Interviewer: Which surface does this nanobody cover on its target, the putative Amoebiasin-1 of Entamoeba invadens?

Designer: It lies along an exposed strand and over the neighbouring loops. All structures and outcomes here are computed rather than measured.

Interviewer: The target sequence is: MSLTEKNNGQTIQMTFGQKQKITLNGNPTTGYSWMVIESTGVTADIDYVQDPCEPGMCGVPGTYTITLTATQRGEGQIVLAYKRAWETKAPASKFSLKLSIL

The starting binder is: QVQLVESGGGLVQAGGSLRLSCAASGFGGIILISHWYRQAPGKEREWVAAILLSGGEPHYADSVKGRFTISRDNAKNTVYLQMNSLKPEDTAVYYCNVLVREDDSPLKLYWGQGTQVTVSS

Predicted structure:
Amino acid sequence: MSLTEKNNGQTIQMTFGQKQKITLNGNPTTGYSWMVIESTGVTADIDYVQDPCEPGMCGVPGTYTITLTATQRGEGQIVLAYKRAWETKAPASKFSLKLSIL
Amino acid sequence: QVQLVESGGGLVQAGGSLRLSCAASGFGGIILISHWYRQAPGKEREWVAAILLSGGEPHYADSVKGRFTISRDNAKNTVYLQMNSLKPEDTAVYYCNVLVREDDSPLKLYWGQGTQVTVSS
């Protein structure tokens, strides 16, 4: 099951070694990306593919897929921020999960 | 398919210089934005620098400003990272990360496999 923005701030149960996908919207053409701010008990792989589009409509947002892998049993966390890496102002968006890893 | 190959890493003494290259091949398109990231053992991957096709000044992490320079050669689909005044703290695997628009495909983000940089004191 892929988590989405609807799951922001939730507590999610995982088992050791489980992979969990998170799907978030984004548009990296101006330098924005979903970035890991903090991870505890998980690692995160971040990928992006623009959604399929009609010719001439390929300026639309696409999809970041963040794949978590549970690496440590116990209480964990992932905090993601949607920002330009070089900017110090508050991120445009945040996404977080609390994790219970069995 | 698009392939990214980083090169130019190696062992260098503190104060020395290295030039990294990230060559993109296997596609008919353009690179819209390029990043360099690095990851030291036991640490989270850290953003280092970015350069956009749309122009403007390149961007750098505070830890490398004044020492590192990112540049690009569009004819070769290659991104460079010139690293001067290297410090032991710069020791890491360096990864390029590029957003690519292929001629008839949606935008996609690609990661290279990484190149090791080791700075000895």

Numbering runs sequentially along each chain, without an antibody scheme. How do they meet?

Designer: The binder's CDR3 loop pairs backbones with target Tyr48 and Gln50, while its Trp47, Ala50, Leu52 and His59 surround target Trp86. Each round makes substitutions in the incumbent, the best binder so far.

Interviewer: First come Leu99→Pro and Leu109→Val in CDR3. Leu99 rests against target Pro28, Thr29 and Tyr48; Leu109 packs and pairs backbones with that tyrosine. Does this weaken the interaction?

Designer: Yes, the predicted interaction is far weaker, with no reliable pose. Proline restricts the backbone and valine shortens the reach, so either might disturb the fit around target Tyr48.

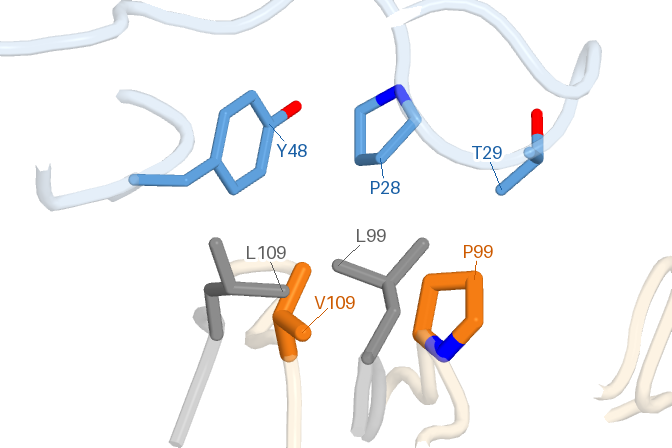
Leu99→Pro and Leu109→Val near target Pro28, Thr29 and Tyr48, with old side chains gray, new ones orange and target residues blue. Throughout, dashed lines are the polar contacts of just the one model drawn; some don't hold up in repeat predictions, and the text doesn't count them.

Interviewer: Next are Leu99→Gly and Leu107→Thr. Leu107 packs against and hydrogen-bonds to target Gln50. How well does this bind?

Designer: Probably far less well, as the model finds no convincing placement. Glycine removes the side chain spanning the target's loop and strand, a plausible cause, though not an isolated one.

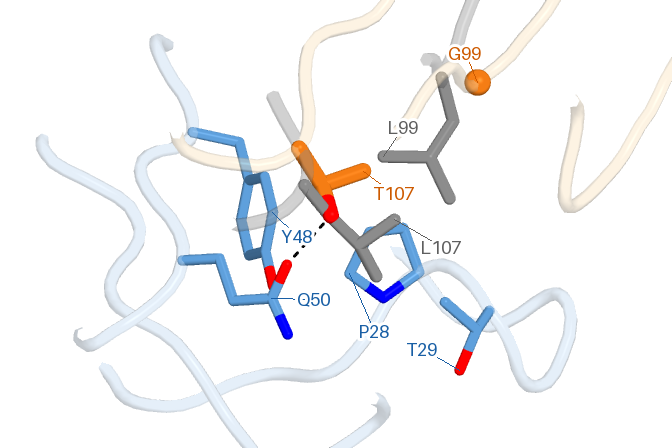
Leu107→Thr and Leu99→Gly near target Pro28, Thr29, Tyr48 and Gln50.

Interviewer: Classify Ile33→Leu, His59→Lys and Lys108→Trp. Ile33, in CDR1, grazes target Pro28, Gly31 and Trp86; His59 leans on target Trp86, and Lys108 on target Val49.

Designer: Strongly affinity-reducing, by prediction. No dependable pose emerges, leaving the cause open among the three.

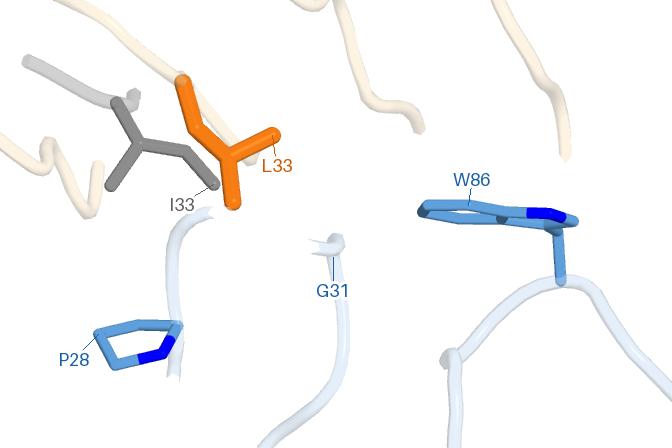
Ile33→Leu near target Pro28, Gly31 and Trp86.

Interviewer: Do Asp104→Ser and Pro106→Ser in CDR3 weaken the interaction? Asp104 has no lasting contact, and Pro106 sits against target Gln50.

Designer: No, the predicted interaction tightens, and this becomes the incumbent. Ser106 packs against target Asp51 and Pro52, and Ser104 brushes that proline, although binder Leu107 loses one hydrogen bond to target Gln50. Removing a rigid ring, or a negative charge near the target's aspartate, may let the loop settle.

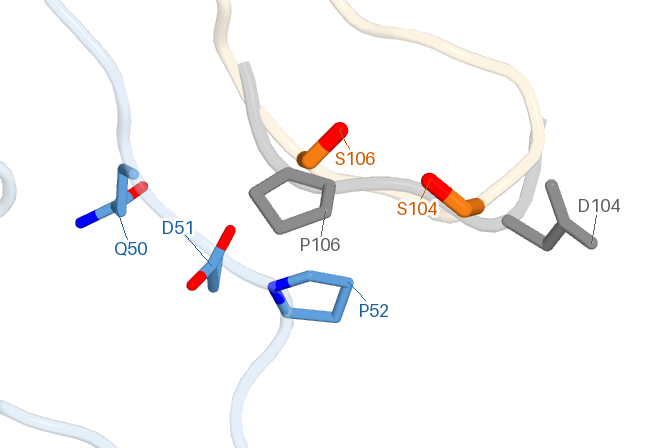
Pro106→Ser and Asp104→Ser near target Gln50, Asp51 and Pro52.

Interviewer: Now Leu32→Tyr in CDR1 and Leu109→Tyr. Leu32 skims target Thr29, and Leu109 pairs with target Tyr48. How is the binding?

Designer: Probably much poorer. Tyr32 packs against target Thr29 and Tyr109 against target Pro28 and Tyr48, but the backbone pairing at 109 disappears. Binder Glu44 and Trp111 also lose bonds to the backbone of target Ser39 and Ile46. The added bulk may pry the edges apart.

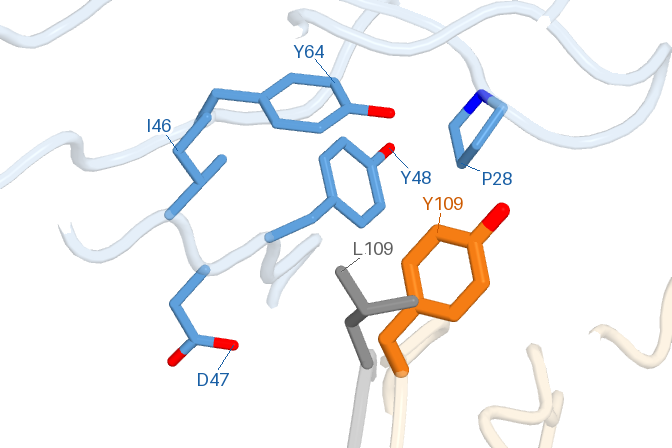
Leu109→Tyr near target Pro28, Ile46, Tyr48 and Tyr64.

Interviewer: Classify Leu52→Tyr in CDR2 with Leu107→Ile. Leu52 touches target Trp86; Leu107 now touches target Thr29, Tyr48 and Gln50.

Designer: Neutral in the prediction, so the incumbent stays. Tyr52 adds a hydrogen bond to the backbone of target Thr30. Ile107 keeps its backbone pairing but loses packing on target Gln50, and binder Ser106 leaves target Asp51. Gains and losses may cancel.

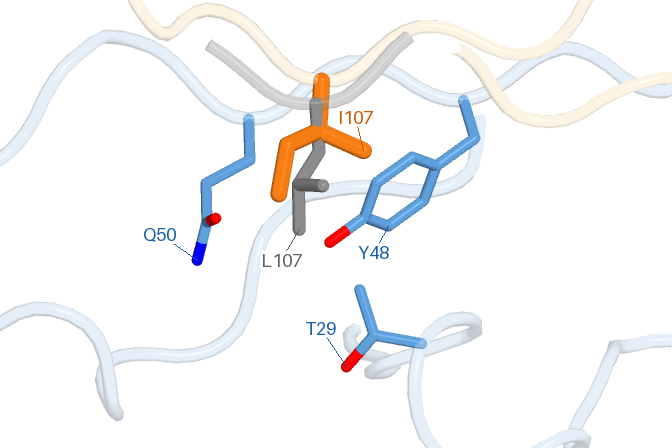
Leu107→Ile near target Thr29, Tyr48 and Gln50.

Interviewer: Does Leu32→Tyr with Ser106→Leu weaken things? The old residues lie by target Thr29 and by target Asp51 and Pro52, respectively.

Designer: Yes, the modelled interaction weakens. Tyr32 again meets target Thr29, Leu106 shifts to target Gln50, and binder Leu107 regains its lost hydrogen bond. These contacts don't readily explain the decline.

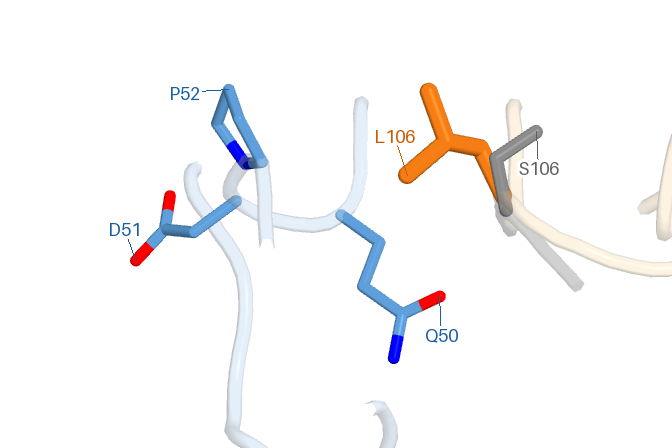
Ser106→Leu near target Gln50, Asp51 and Pro52.

Interviewer: And Ser106→Leu with Leu107→Thr, where the leucine being replaced contacts target Thr29, Tyr48 and Gln50? How well does that bind?

Designer: Probably better, and both are carried forward. Leu106 lies against target Pro52, a suitable nonpolar partner. Thr107 keeps only the backbone pairing with target Gln50; threonine favors extended strands, which may help. Since the previous round also had Leu106, its partner substitution evidently matters.

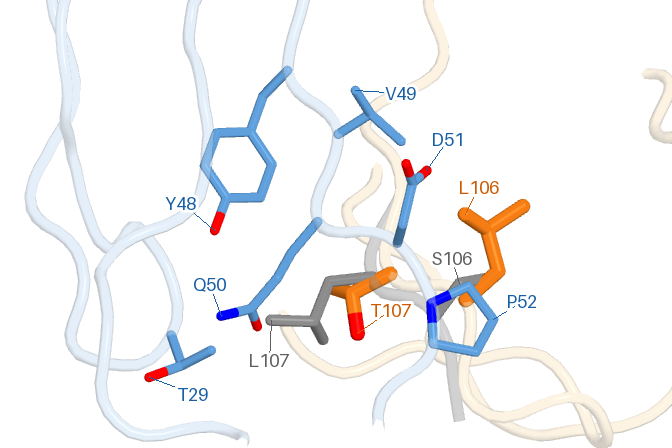
Leu107→Thr and Ser106→Leu near target Tyr48, Gln50 and Pro52.

Interviewer: Classify His59→Trp, Ser104→Met and Thr107→Ile. These currently pack on target Trp86, graze target Pro52 and pair with target Gln50, respectively.

Designer: Predicted to be sharply affinity-reducing. Met104 reaches target Pro55, and Ile107 adds packing on target Tyr48 and Gln50. Trp59 still touches target Trp86, but binder Leu52 no longer does, suggesting the larger ring crowds that cluster.

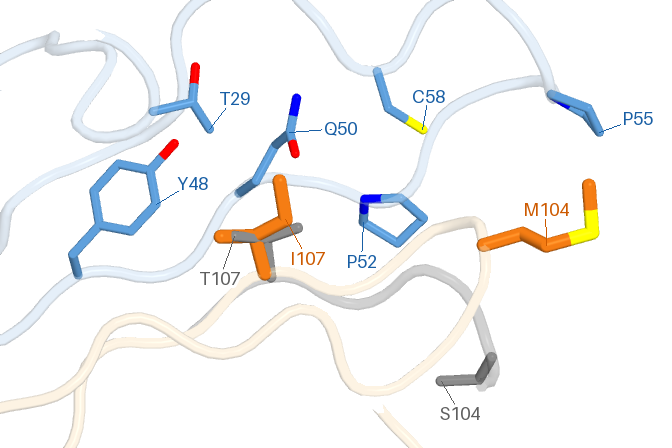
Thr107→Ile and Ser104→Met near target Tyr48, Gln50, Pro52 and Pro55.

Interviewer: Do Ser105→Tyr and Leu106→Ala weaken the interaction? Ser105 brushes target Gln50 and Pro52, and Leu106 covers that proline.

Designer: No, the prediction is essentially unchanged, and neither is kept. Ala106 still reaches target Pro52, Tyr105 meets target Cys53 and Pro55, and binder Arg101 meets target Cys58. Wider coverage of this loop brings no evident net gain.

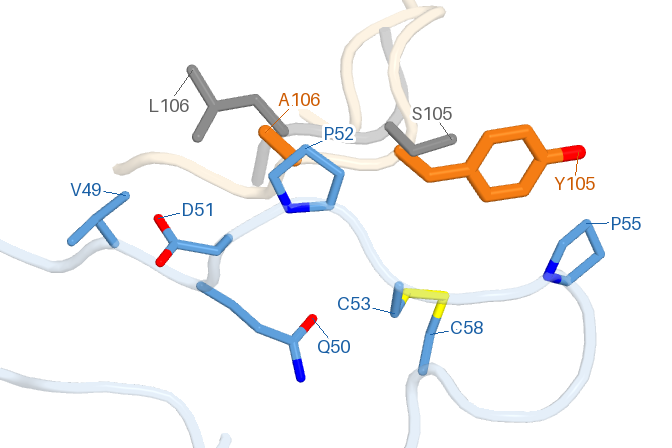
Ser105→Tyr and Leu106→Ala near target Pro52, Cys53, Pro55 and Cys58.

Interviewer: How well does it bind after Ala50→Leu in CDR2, Leu106→Thr and Thr107→Gly? The originals meet target Trp86, Pro52 and Gln50, in that order.

Designer: Probably far worse, and no trustworthy pose is found. Leucine could overfill the space beside target Trp86, or glycine could make the paired strand too flexible.

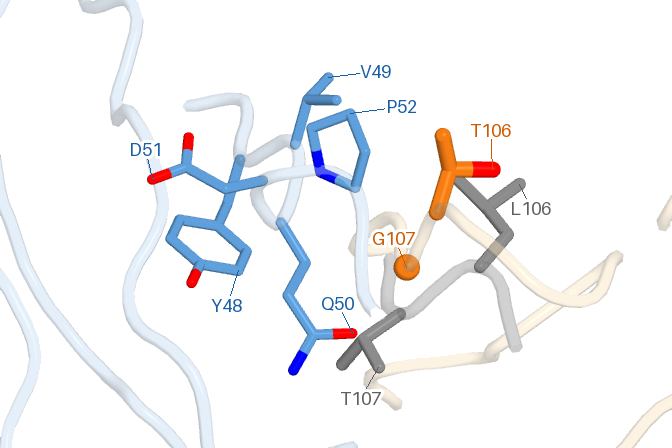
Thr107→Gly and Leu106→Thr near target Tyr48, Gln50 and Pro52.

Interviewer: Classify Ile33→Leu with Leu99→Ser. Ile33 now rests on target Thr29, and Leu99 on target Pro28, Thr29 and Tyr48.

Designer: Heavily affinity-reducing in the model, with the placement uncertain. Proline, glycine and serine at 99 all shrink the nonpolar surface, which suggests leucine matters, although Leu33 has also appeared in an earlier setback.

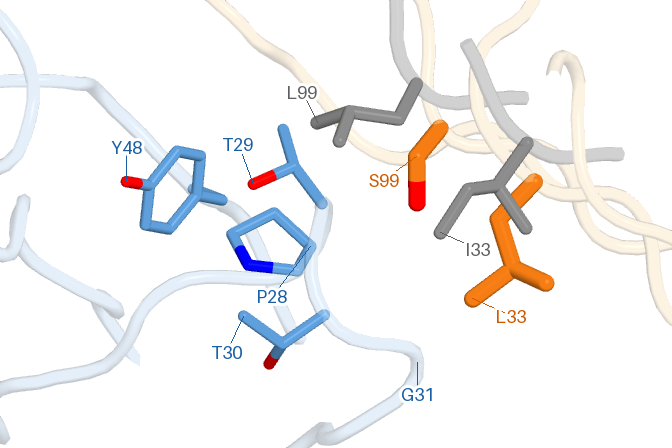
Ile33→Leu and Leu99→Ser near target Pro28, Thr29 and Tyr48.

Interviewer: Do Leu32→Asn and Leu106→Tyr weaken the interaction? One leucine skims target Thr29, and the other packs against target Pro52.

Designer: Yes, greatly, according to the prediction. Asn32 packs against target Thr29, and Tyr106 spreads over target Val49, Asp51 and Pro52, so contacts offer no explanation. Leu32 might help shape CDR1 itself.

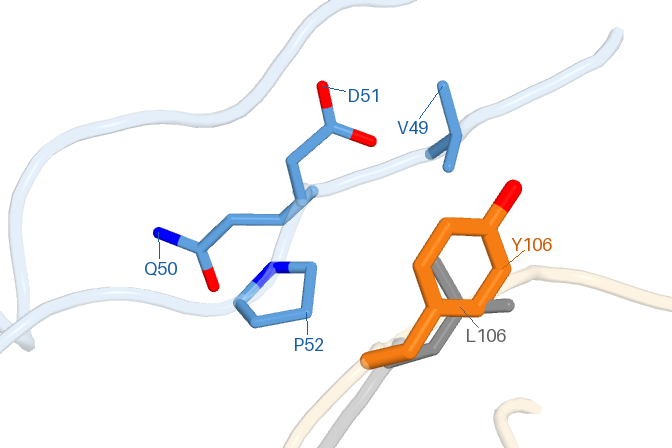
Leu106→Tyr near target Val49, Asp51 and Pro52.

Interviewer: Take Leu32→Asp, Ser105→Arg and Lys108→Arg. The first two lightly touch target Thr29 and the Gln50–Pro52 stretch; Lys108 lies against target Val49. How does it bind?

Designer: Probably much less well. Asp32 and Arg108 keep the old contacts, while Arg105 packs on target Pro52 and hydrogen-bonds to the backbone of target Cys53. The cause is unclear, but every variant replacing Leu32 has fallen behind.

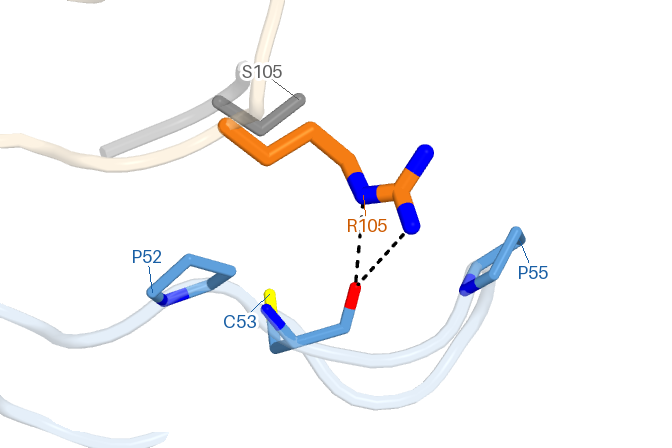
Ser105→Arg near target Pro52, Cys53 and Pro55.

Interviewer: Classify Ile33→Gln, Leu52→Trp and Leu106→Thr, at positions touching target Thr29, Trp86 and Pro52, respectively.

Designer: Expected to be severely affinity-reducing; the model cannot place it confidently. Glutamine makes a nonpolar contact polar and tryptophan may be too large, but neither can be singled out.

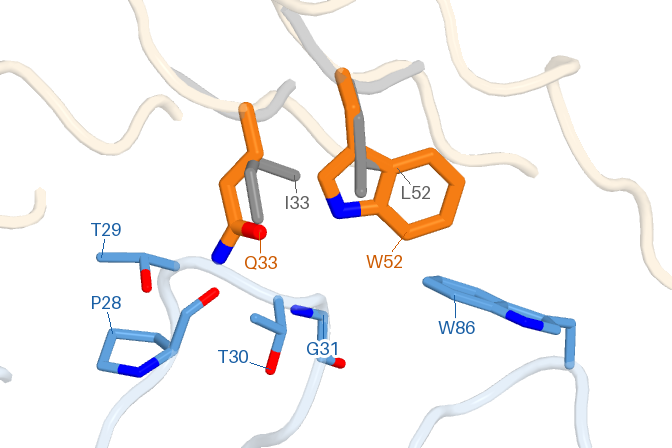
Leu52→Trp and Ile33→Gln, laid onto the earlier design's pose, near target Thr29, Thr30, Gly31 and Trp86.

Interviewer: Do Leu52→Phe, Leu106→Arg and Leu109→Met weaken the interaction? These leucines pack against target Trp86, Pro52 and Tyr48, respectively.

Designer: No, it is predicted to tighten, and all three enter the incumbent. Each keeps its partner and reaches further on the target: Phe52 to Thr30 and Gly31, Arg106 to Val49, and Met109 to Tyr64. Binder Lys108 leaves target Val49. A flat ring suits a glycine-containing loop, and flexible methionine can adapt to aromatic neighbours, though the credit cannot be divided.

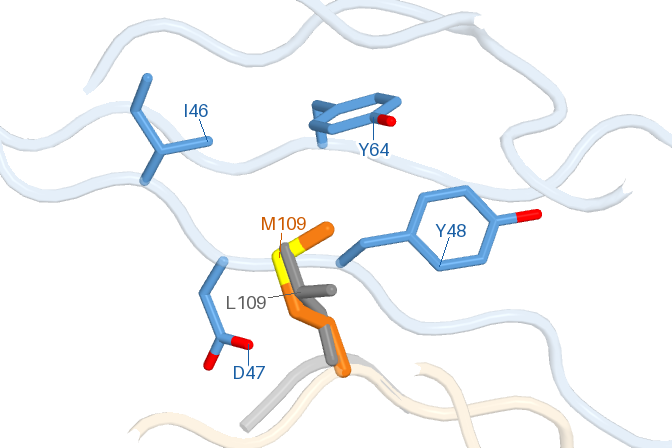
Leu109→Met near target Ile46, Asp47, Tyr48 and Tyr64.

Interviewer: How well does it bind after Phe52→Val and Arg101→Gln? Phe52 spans target Thr30, Gly31 and Trp86, while Arg101, in CDR3, has no persistent partner.

Designer: Probably less well. Val52 touches only target Trp86, Gln101 finds no partner, and binder Ser105 slips off target Pro52. Losing the ring's reach is a likely contributor.

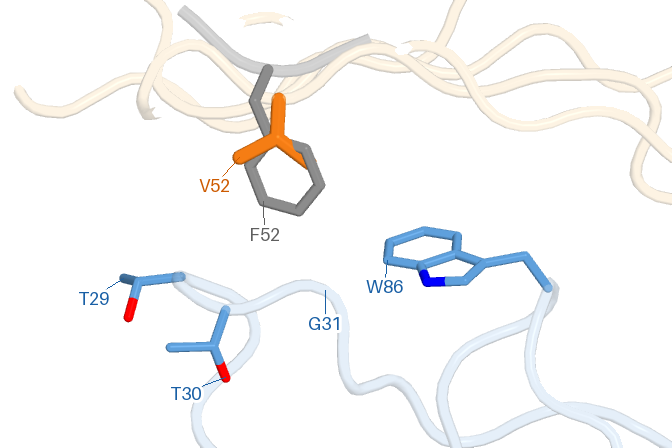
Phe52→Val near target Thr30, Gly31 and Trp86.

Interviewer: Classify Ser54→Leu in CDR2 with Thr107→Ile. Ser54 makes no stable contact, and Thr107 pairs with target Gln50.

Designer: Neutral by computation, so the incumbent stands. Leu54 stays unengaged, while Ile107 keeps the pairing and adds packing on target Tyr48. That tolerance suggests Trp59 or Met104 caused the earlier drop with Ile107.

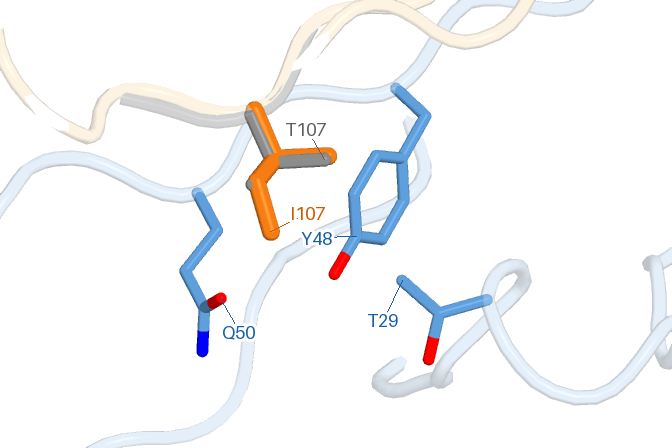
Thr107→Ile near target Thr29, Tyr48 and Gln50.

Interviewer: Do Ser105→Ile and Lys108→Leu weaken the interaction? Ser105 touches target Pro52, and Lys108 now forms a salt bridge with target Asp47.

Designer: Yes, the predicted loss is large. Ile105 adds target Cys53, but Leu108 only grazes target Tyr48 and cannot pair with a charge. Binder Arg106 loses target Val49, and Met109 trades target Tyr64 for Ile46. The missing salt bridge may unsettle the strand.

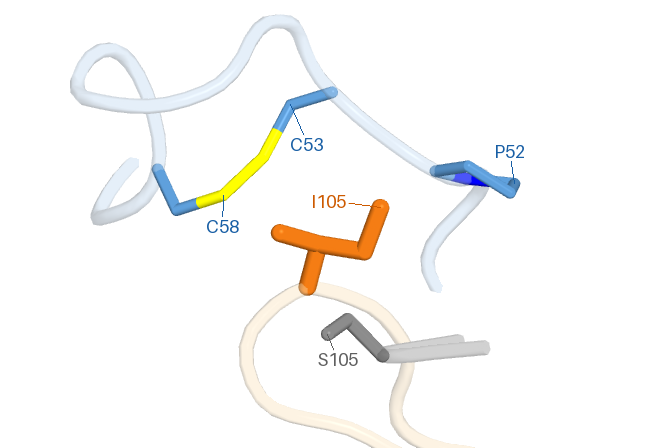
Ser105→Ile near target Pro52, Cys53 and Cys58.

Interviewer: Which design is best overall?

Designer: The incumbent carrying Leu52→Phe, Asp104→Ser, Pro106→Arg, Leu107→Thr and Leu109→Met. Its interface is confidently modelled, and its predicted binding is far better than the starting binder's.

Its sequence is: QVQLVESGGGLVQAGGSLRLSCAASGFGGIILISHWYRQAPGKEREWVAAIFLSGGEPHYADSVKGRFTISRDNAKNTVYLQMNSLKPEDTAVYYCNVLVREDSSRTKMYWGQGTQVTVSS

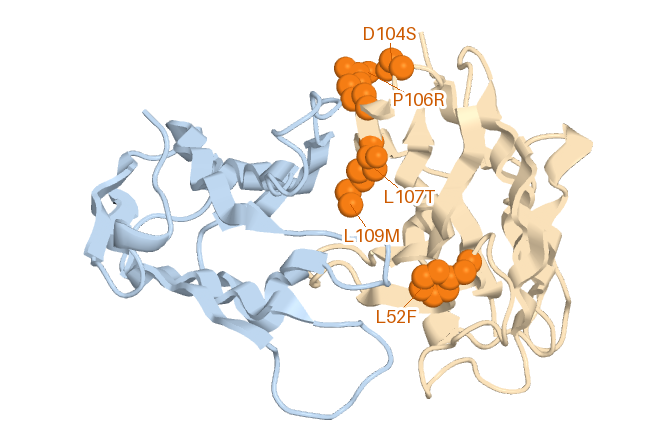
The whole final complex, target pale blue and binder pale orange, with side chains that differ from the start as orange spheres.

Interviewer: What does this target want from a binder?

Designer: The predictions favor CDR3 pairing its backbone with target Tyr48 and Gln50, using threonine or isoleucine at 107 and methionine at 109. Between them, Lys108 supplies a positive charge for target Asp47. Leu99 provides nonpolar packing on target Pro28, Thr29 and Tyr48, while 106 accepts several side chains beside target Pro52, with arginine also reaching Val49.

Around target Trp86, they favor binder Trp47, a small Ala50, His59 and a phenyl ring at 52. Binder Glu44 and Trp111 secure the edges through hydrogen bonds to target Ser39 and Ile46.

They disfavor shrinking Leu99, replacing Leu32 or Ile33, removing the charge at 108, and adding bulk at 50 or 59, although each was tried only alongside other substitutions. Extra contacts often bring no predicted benefit, especially when existing ones are lost.